The target was a PRC-barrel domain-containing protein from Gimesia, possibly a single domain of it.

Target sequence: MNRPTATAELEERVASRNGDPHLRSVEEITGYKIQCMEESLGHVEDMIVDTESWSLRYLVIDTRNWLPGKKVIIAFDWITHFTWDDRKAHVDLTKSQVENAPEYDPRLPVNRAYEAQLYDFYGRPTYW

Starting antibody Fv, numbered sequentially along each chain: VH: EVQLVESGGGLVQPGGSLRLSCAASGYDVSEHGSHWVRQAPGKGLEWVGYNALYMNSANYNEKFKGRFTISSDKSKNTAYLQMNSLRAEDTAVYYCSRKNRFGVLAYWGQGTLVTVSS VL: DIQMTQSPSSLSASVGDRVTITCRASQAIYSRLAWYQQKPGKAPKLLIYSASSLQTGVPSRFSGSGSGTDFTLTISSLQPEDFATYYCQEYLSISLTFGQGTKVEIK

In silico complex, binder last:
Amino acid sequence: MNRPTATAELEERVASRNGDPHLRSVEEITGYKIQCMEESLGHVEDMIVDTESWSLRYLVIDTRNWLPGKKVIIAFDWITHFTWDDRKAHVDLTKSQVENAPEYDPRLPVNRAYEAQLYDFYGRPTYW
Amino acid sequence: EVQLVESGGGLVQPGGSLRLSCAASGYDVSEHGSHWVRQAPGKGLEWVGYNALYMNSANYNEKFKGRFTISSDKSKNTAYLQMNSLRAEDTAVYYCSRKNRFGVLAYWGQGTLVTVSS
Amino acid sequence: DIQMTQSPSSLSASVGDRVTITCRASQAIYSRLAWYQQKPGKAPKLLIYSASSLQTGVPSRFSGSGSGTDFTLTISSLQPEDFATYYCQEYLSISLTFGQGTKVEIK
Repeated sequence: MNRPTATAELEERVASRNGDPHLRSVEEITGYKIQCMEESLGHVEDMIVDTESWSLRYLVIDTRNWLPGKKVIIAFDWITHFTWDDRKAHVDLTKSQVENAPEYDPRLPVNRAYEAQLYDFYGRPTYW
Repeated sequence: EVQLVESGGGLVQPGGSLRLSCAASGYDVSEHGSHWVRQAPGKGLEWVGYNALYMNSANYNEKFKGRFTISSDKSKNTAYLQMNSLRAEDTAVYYCSRKNRFGVLAYWGQGTLVTVSS
Repeated sequence: DIQMTQSPSSLSASVGDRVTITCRASQAIYSRLAWYQQKPGKAPKLLIYSASSLQTGVPSRFSGSGSGTDFTLTISSLQPEDFATYYCQEYLSISLTFGQGTKVEIK
């Protein structure tokens, strides 16, 4: 039998980014919708960690319901905030940007050449 | 050092076609997209479009839909602007440009003049 | 599409004057705004990016301010080499829009 108190506490921690401790479970964020400037699209499917810095670097976005056969990644640093009541990760990206972004192939490593293309496309300051 | 050099401008009759080149050095066109910006005599700057080898499709100012095509050739490290069905109002200096690491058009060529006249 | 409206379209000023040029976006663009200087026969030169960040090599008399929809370029003490046309430009998304330009002329 599940314990509602523990689940509620976990959900509160995920949803309280702006007013609570700045710690979140990766599993709690999985499945959140990505809220672009115009509308939400896709869901967080996976996350990519930089093993040199141990930073969460990217979110992998499942767009199959919207862009069949395409996966995209966005930088975790581009998230402005989370909202727990509707399970969204908010980004200051446009729908057009995500639709036209370089495709992510999960079978390939995320290397510097791919990162350069991604940041060039989105027009964002590189972290390197 | 990043450098861009446009070429291929000239006089062309209405309805004609012309291909402009943007030779890039100091970077690989496979990693950076090419923007084209034009300026009619005595007028302001107007964005034409953007494409990169890593993109599925180019993006254009709606004004030019179907007439202009931006492409790149990795082996020559060169971007192109193909202009078809040219009109007198397409007379302008055409610049190629590239974003810097902050996502802003910071690298510009010297421009090449296209004159569309009978 | 985002519309960018610059004001004024032209102005006359003397060396040493403080010059202010404004730019308004038709929708919020946050701080995704750049300012360019262009002299006749030359390519545009980047002055300001991210609304207020000074490009390397640009004199400190140039400054940018604003966020959201309203932006300002200020030249604190106009120099002879500053007589040029100035453009704002949004880079919120893939497409880019320039303002109409502001010509700064010698009085």

All structures and binding outcomes here came from computation, not experiment.

The first variant changed heavy histidine 32 to tyrosine, heavy glycine 33 to alanine and light serine 93 to threonine. Predicted binding was far weaker. Heavy His32 and the backbone of heavy Gly33 had both hydrogen-bonded to target Asp120, while light Ser93 only grazed the target. The variant had no reliable docking geometry, and the substitutions could not be judged separately.

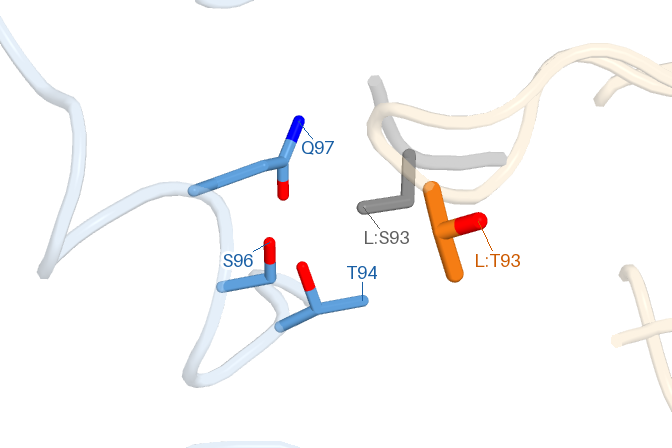
Light serine 93 to threonine, overlaid on the parent pose near target Thr94, Ser96 and Gln97, with the old side chain gray, the new one orange and target residues blue. Only one of the repeated predictions is pictured each time, with dashes for its possible hydrogen bonds; only those that persist from model to model count as bonds in the text.

Heavy glycine 33 to alanine, made alone, came out far behind in the prediction. The model could no longer place the antibody with confidence. Since the glycine backbone had bonded to target Asp120, even a methyl group may have crowded the site or strained the loop.

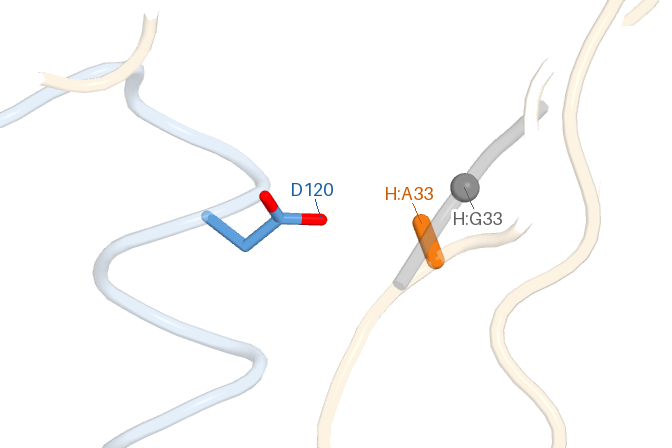
Heavy glycine 33 to alanine beside target Asp120.

Next, heavy alanine 52 went to leucine, tyrosine 54 to alanine and methionine 55 to isoleucine. Predicted affinity rose, and this variant became the parent sequence. Heavy Tyr54 had lain against target Pro102, Gln117, Asp120 and Phe121, hydrogen-bonding to the last two. Now heavy Leu52, at a previously idle position, covered Gln117, Asp120 and Phe121. Heavy Ala54 packed against target Ala113 and Gln117, bonding to the latter through its backbone, and heavy Ile55 traded Phe121 for target Pro102, Tyr114 and Gln117.

Nearby, heavy His35 replaced His32 in bonding to Asp120, heavy Tyr50 met Phe121, and the heavy Leu53 backbone bonded to Gln117. Together, the substitutions seemed to spread CDR-H2 more fully across the target helix.

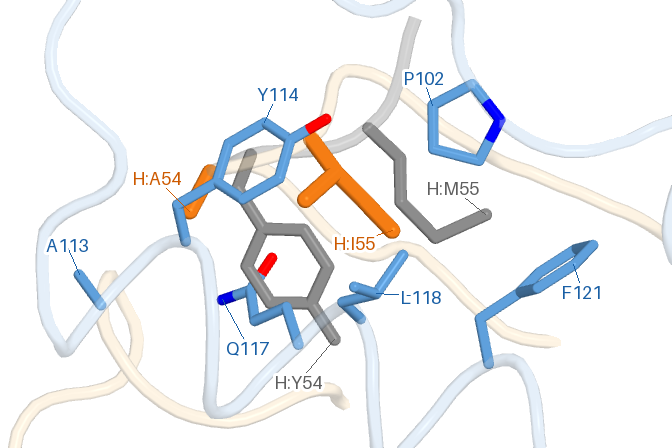
Heavy tyrosine 54 to alanine and methionine 55 to isoleucine near target Pro102, Ala113, Tyr114, Gln117 and Phe121, with the old binder overlaid on the new pose.

A variant with heavy valine 29 to glutamate, tyrosine 50 to arginine and glycine 103 to valine underperformed badly in silico. Heavy Glu29 found no partner, and Arg50 gave up the tyrosine's packing on target Phe121. Heavy Val103 did gain contact with target Tyr119, Gly123, Arg124 and Pro125, but heavy Arg101 lost its hydrogen bonds to target Thr126, and heavy Ser30 its bond to Gln117. The added packing perhaps came at the expense of these polar anchors.

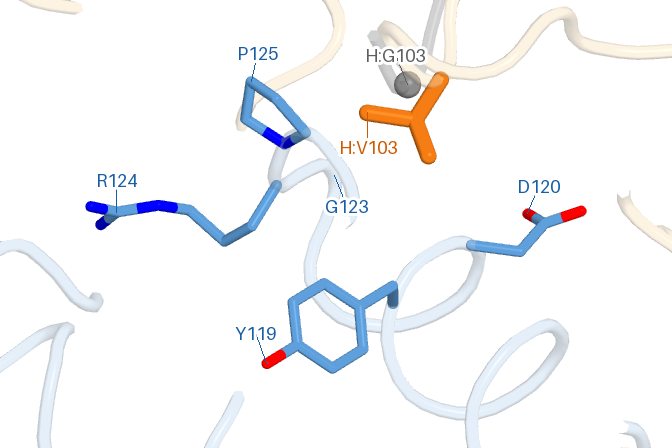
Heavy glycine 103 to valine beside target Tyr119, Gly123, Arg124 and Pro125.

Heavy glycine 33 to alanine was tried on the current parent sequence, and predicted affinity fell steeply. No convincing complex emerged. Here the glycine had only brushed target Gln117 and Asp120, suggesting that its small size or backbone freedom mattered more than any direct bond.

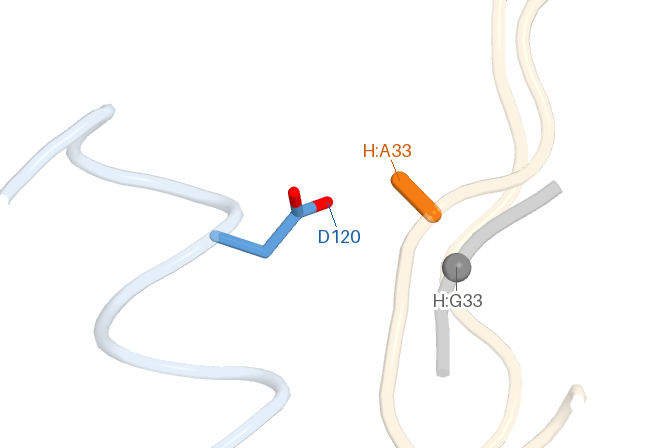
Heavy glycine 33 to alanine near target Asp120.

With heavy leucine 52 to valine and light tyrosine 91 to isoleucine, predicted binding was much weaker. The pose became uncertain. A shorter valine might not have reached target Gln117, Asp120 and Phe121 as the leucine had, although replacing light Tyr91, which skimmed target Gly123, could also have contributed.

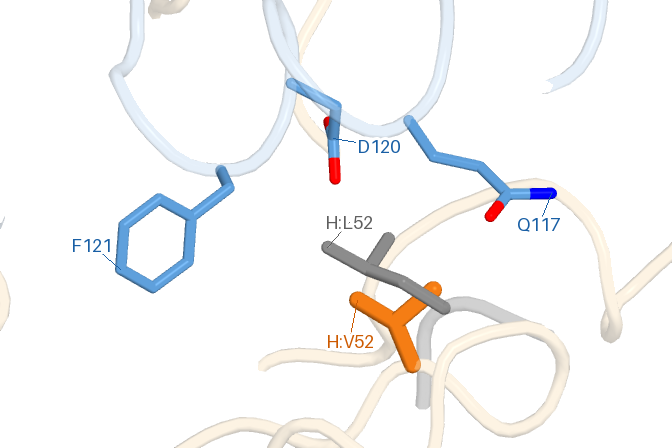
Heavy leucine 52 to valine facing target Gln117, Asp120 and Phe121.

Heavy alanine 54 to glycine, paired with heavy lysine 99 to tryptophan, came out far behind in the prediction. The variant could not be docked reliably. Lys99 had formed a salt bridge with target Asp120 and bonded to its backbone, a role ill suited to a bulky, neutral ring. Glycine also removed the methyl group at a position that had packed on target Ala113 and Gln117.

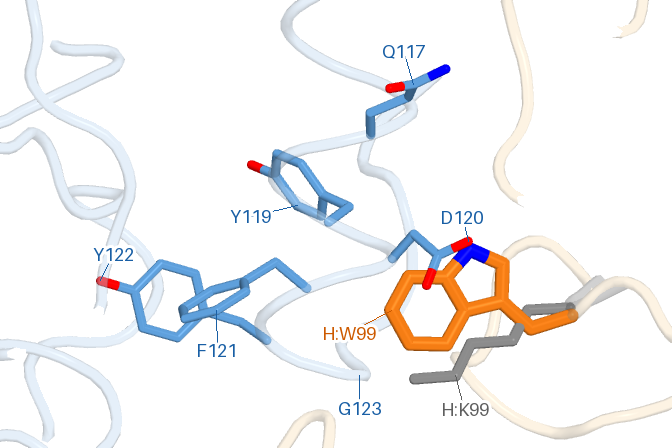
Heavy lysine 99 to tryptophan near target Asp120 and its neighbours, with the variant overlaid on the parent pose.

Another variant combined heavy histidine 32 to tyrosine, heavy isoleucine 55 to glycine and light leucine 96 to serine. Predicted affinity dropped sharply, and no trustworthy pose remained. Of the original residues, only heavy Ile55 had substantial contacts, with target Pro102, Tyr114 and Gln117. Stripping that hydrophobic side chain was a plausible cause, though it was not isolated.

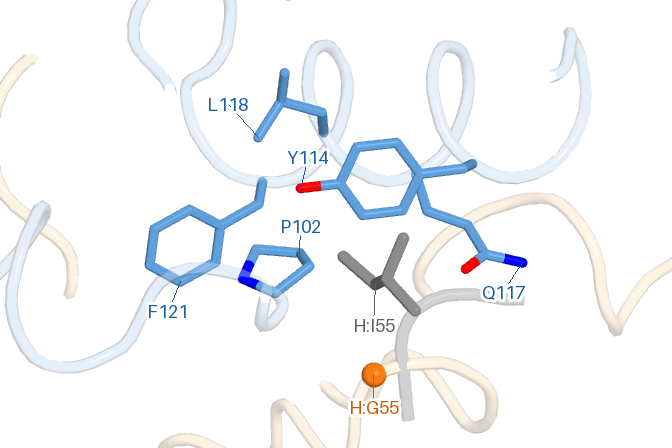
Heavy isoleucine 55 to glycine beside target Pro102, Tyr114, Gln117, Leu118 and Phe121.

Changing heavy phenylalanine 102 to valine and light arginine 32 to glutamine made predicted binding far weaker. The phenylalanine had been peripheral, but the arginine had bonded to the backbones of target Asp92 and Tyr122 and packed against target Arg124, despite their like charges. Neither replacement held a steady contact. The antibody shifted, losing heavy Glu31 on target Ala113, heavy Tyr50 on Phe121 and the heavy Lys99 bond to the Asp120 backbone.

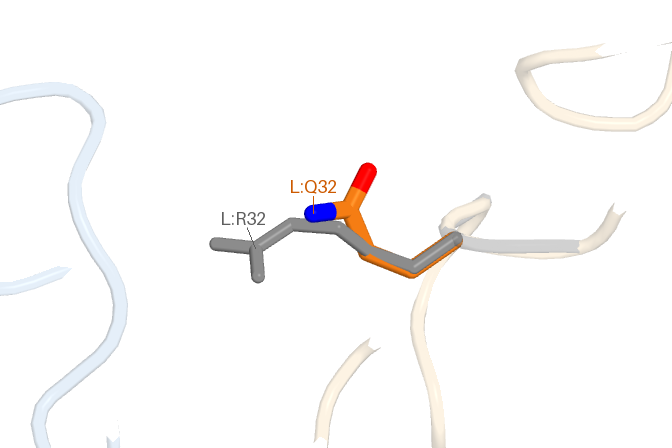
Light arginine 32 to glutamine, with the old binder overlaid on the new pose and no target residue near enough to draw.

On its own, light arginine 32 to asparagine underperformed in silico. The asparagine merely grazed target Gly123, while heavy Tyr50 lost its packing on target Phe121 and light Ile94 on target Gln97. Arginine's reach and backbone hydrogen bonds apparently outweighed any repulsion from target Arg124.

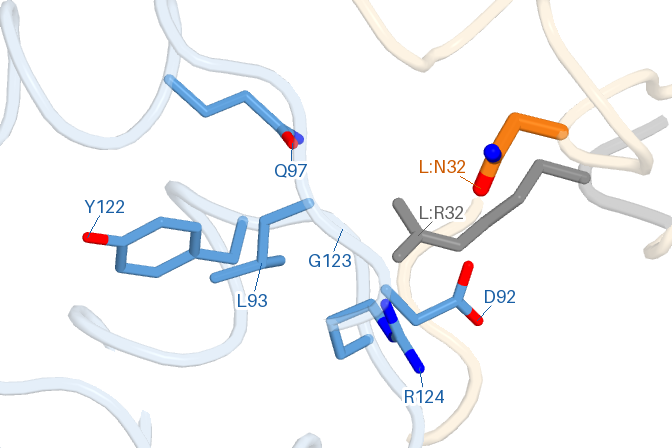
Light arginine 32 to asparagine near target Asp92, Tyr122, Gly123 and Arg124.

Heavy valine 29 to isoleucine, alanine 54 to tyrosine and isoleucine 55 to phenylalanine left predicted affinity about level, so the parent sequence was kept. Heavy Ile29 stayed marginal, and Phe55 kept the isoleucine's partners. Heavy Tyr54 added packing on target Tyr114 and a hydrogen bond to target Asn111, and the heavy His32 backbone bonded to Gln117, but heavy Lys99 lost its salt bridge to Asp120. Gains and losses may have cancelled.

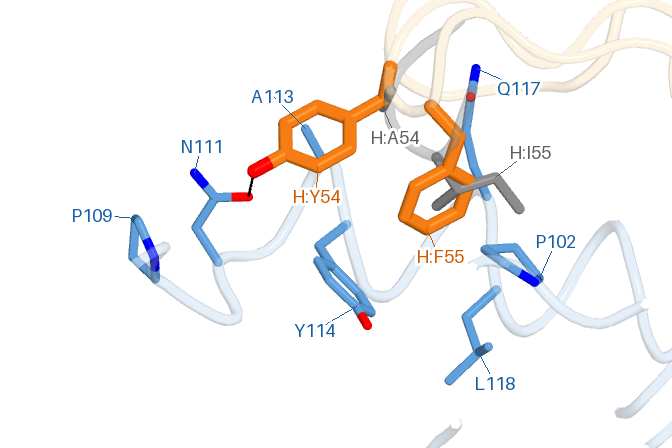
Heavy alanine 54 to tyrosine and isoleucine 55 to phenylalanine against target Pro102, Asn111, Ala113, Tyr114 and Gln117.

Heavy leucine 53 to proline came out ahead in the prediction and was carried forward. The position lost its backbone hydrogen bond to target Gln117, while heavy Ile55 gained packing on target Leu118. Proline has no amide hydrogen to donate, but its rigidity may have held CDR-H2 in a better-fitting shape.

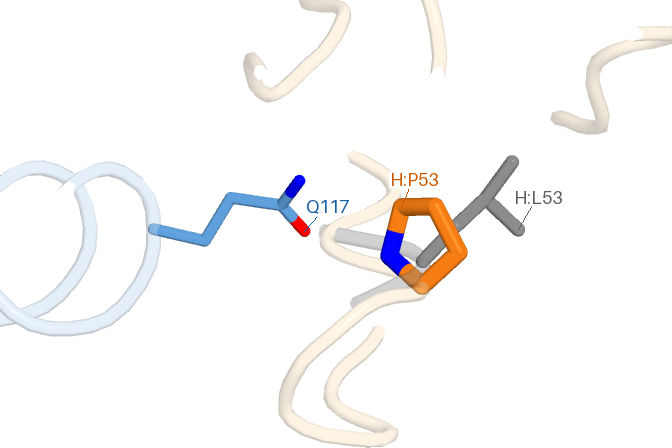
Heavy leucine 53 to proline next to target Gln117.

Predicted binding was essentially unchanged by heavy serine 30 to alanine, which was not retained. The bond to target Gln117 survived because it used the binder's backbone, so the hydroxyl appeared dispensable. Heavy Ser57 slipped off target Pro102 at no evident cost.

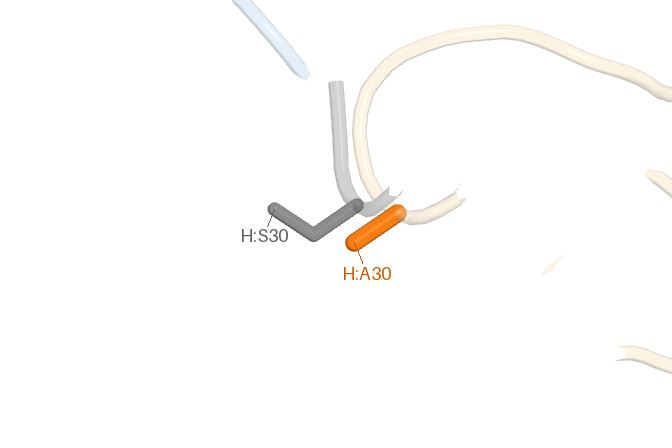
Heavy serine 30 to alanine, with no target residue near enough to draw.

For heavy alanine 54 to lysine with isoleucine 55 to alanine, predicted affinity fell a long way. The model found no dependable arrangement. Alanine probably could not cover target Pro102, Tyr114, Gln117 and Leu118 as isoleucine had, and lysine brought a charge to a position that had packed on target Ala113.

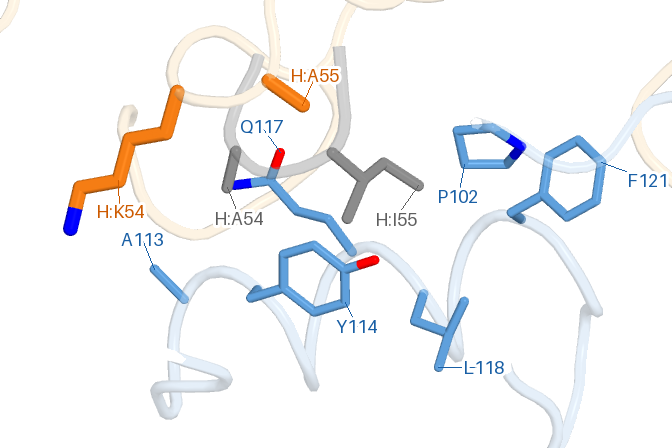
Heavy alanine 54 to lysine and isoleucine 55 to alanine, overlaid on the parent pose near target Pro102, Ala113, Tyr114, Gln117 and Leu118.

Heavy proline 53 to tyrosine, together with isoleucine 55 to threonine, greatly underperformed in silico. Docking was again uncertain. The pair removed proline's constraint and put a smaller, polar residue against the largely hydrophobic patch around target Tyr114 and Leu118. Either could have been responsible.

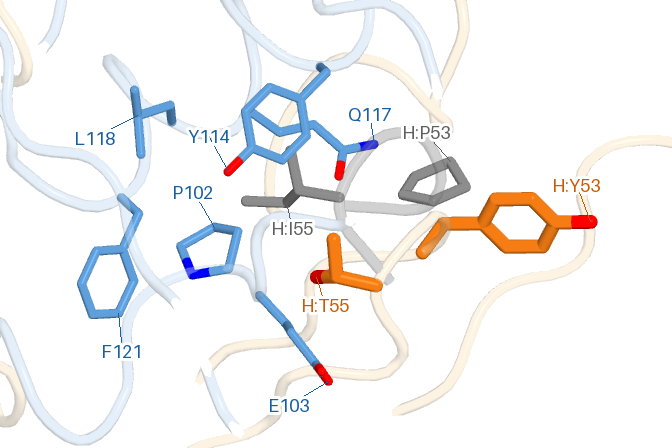
Heavy proline 53 to tyrosine and isoleucine 55 to threonine near target Pro102, Tyr114, Gln117 and Leu118.

Substituting heavy valine 29 to isoleucine, histidine 32 to tyrosine and leucine 52 to isoleucine gave much weaker predicted binding. No pose was well defined. Heavy Ile29 had been tolerated earlier, pointing toward the other substitutions. Isoleucine at heavy 52, branched near the backbone like valine, may have fitted poorly against target Asp120 and Phe121, but tyrosine at heavy 32 had also appeared only in variants that fell behind.

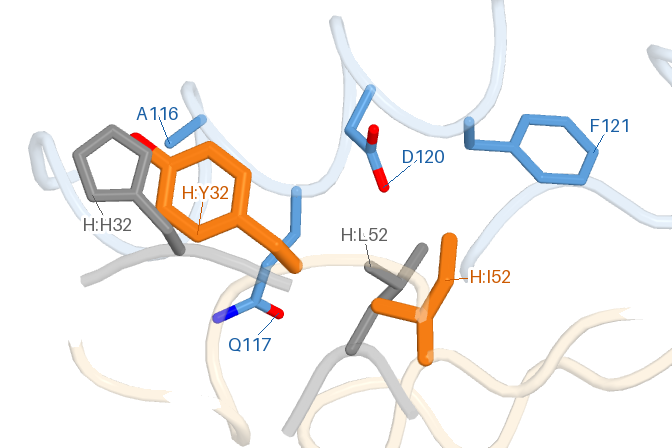
Heavy histidine 32 to tyrosine and leucine 52 to isoleucine beside target Ala116, Gln117, Asp120 and Phe121.

Heavy tyrosine 50 to asparagine with light tyrosine 30 to threonine outperformed the parent sequence in silico, and both were kept. Heavy Asn50 gave up contact with target Phe121, and light Thr30 packed on target Asp92 where the tyrosine had met Met37. Heavy Pro53 took over packing on Gln117 from heavy Leu52. These contacts did not clearly explain the gain.

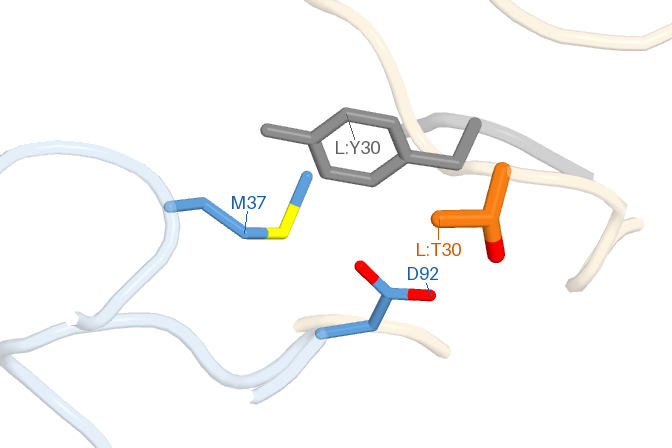
Light tyrosine 30 to threonine near target Met37 and Asp92.

That variant was the best overall, far ahead of the start in the prediction and with a confidently modelled interface. It carried heavy Asn50, Leu52, Pro53, Ala54 and Ile55, and light Thr30.

Final sequence: VH: EVQLVESGGGLVQPGGSLRLSCAASGYDVSEHGSHWVRQAPGKGLEWVGNNLPAINSANYNEKFKGRFTISSDKSKNTAYLQMNSLRAEDTAVYYCSRKNRFGVLAYWGQGTLVTVSS VL: DIQMTQSPSSLSASVGDRVTITCRASQAITSRLAWYQQKPGKAPKLLIYSASSLQTGVPSRFSGSGSGTDFTLTISSLQPEDFATYYCQEYLSISLTFGQGTKVEIK

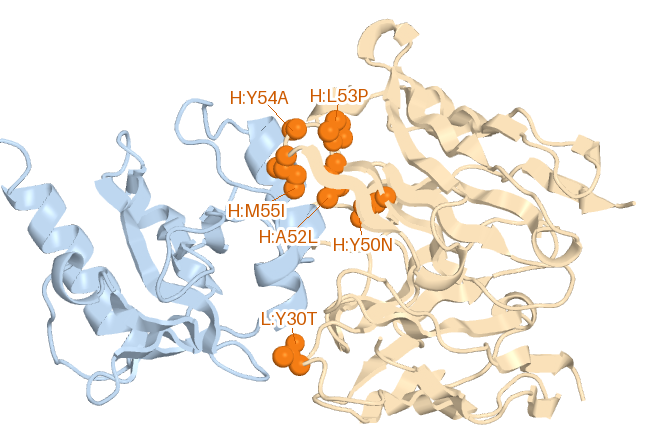
The final complex, with the target pale blue, the binder pale orange and side chains that differ from the start as orange spheres.

The predictions favored a binder that gripped the target helix from Ala113 to Phe121. That meant leucine at heavy 52 against Asp120 and Phe121, proline at heavy 53, and a sizeable hydrophobic residue at heavy 55 over Pro102, Tyr114 and Leu118. Alanine sufficed at heavy 54. Target Gln117 was met by the backbones of heavy 30, 31 and 54, and Asp120 by heavy His35 and the positive charge of Lys99. Around this core, heavy Arg101 bonded to target Thr126 and Trp128, light Arg32 reached the Asp92 backbone, and light Leu92 and Ile94 supplied hydrophobic packing on Met37 and Phe121, respectively.

The clearest things to avoid were replacing heavy Gly33, even with alanine, and shortening light Arg32. On evidence from combined substitutions only, the predictions also disfavored small or polar residues at heavy 55, beta-branched ones at heavy 52, tyrosine at heavy 32 and tryptophan at heavy 99.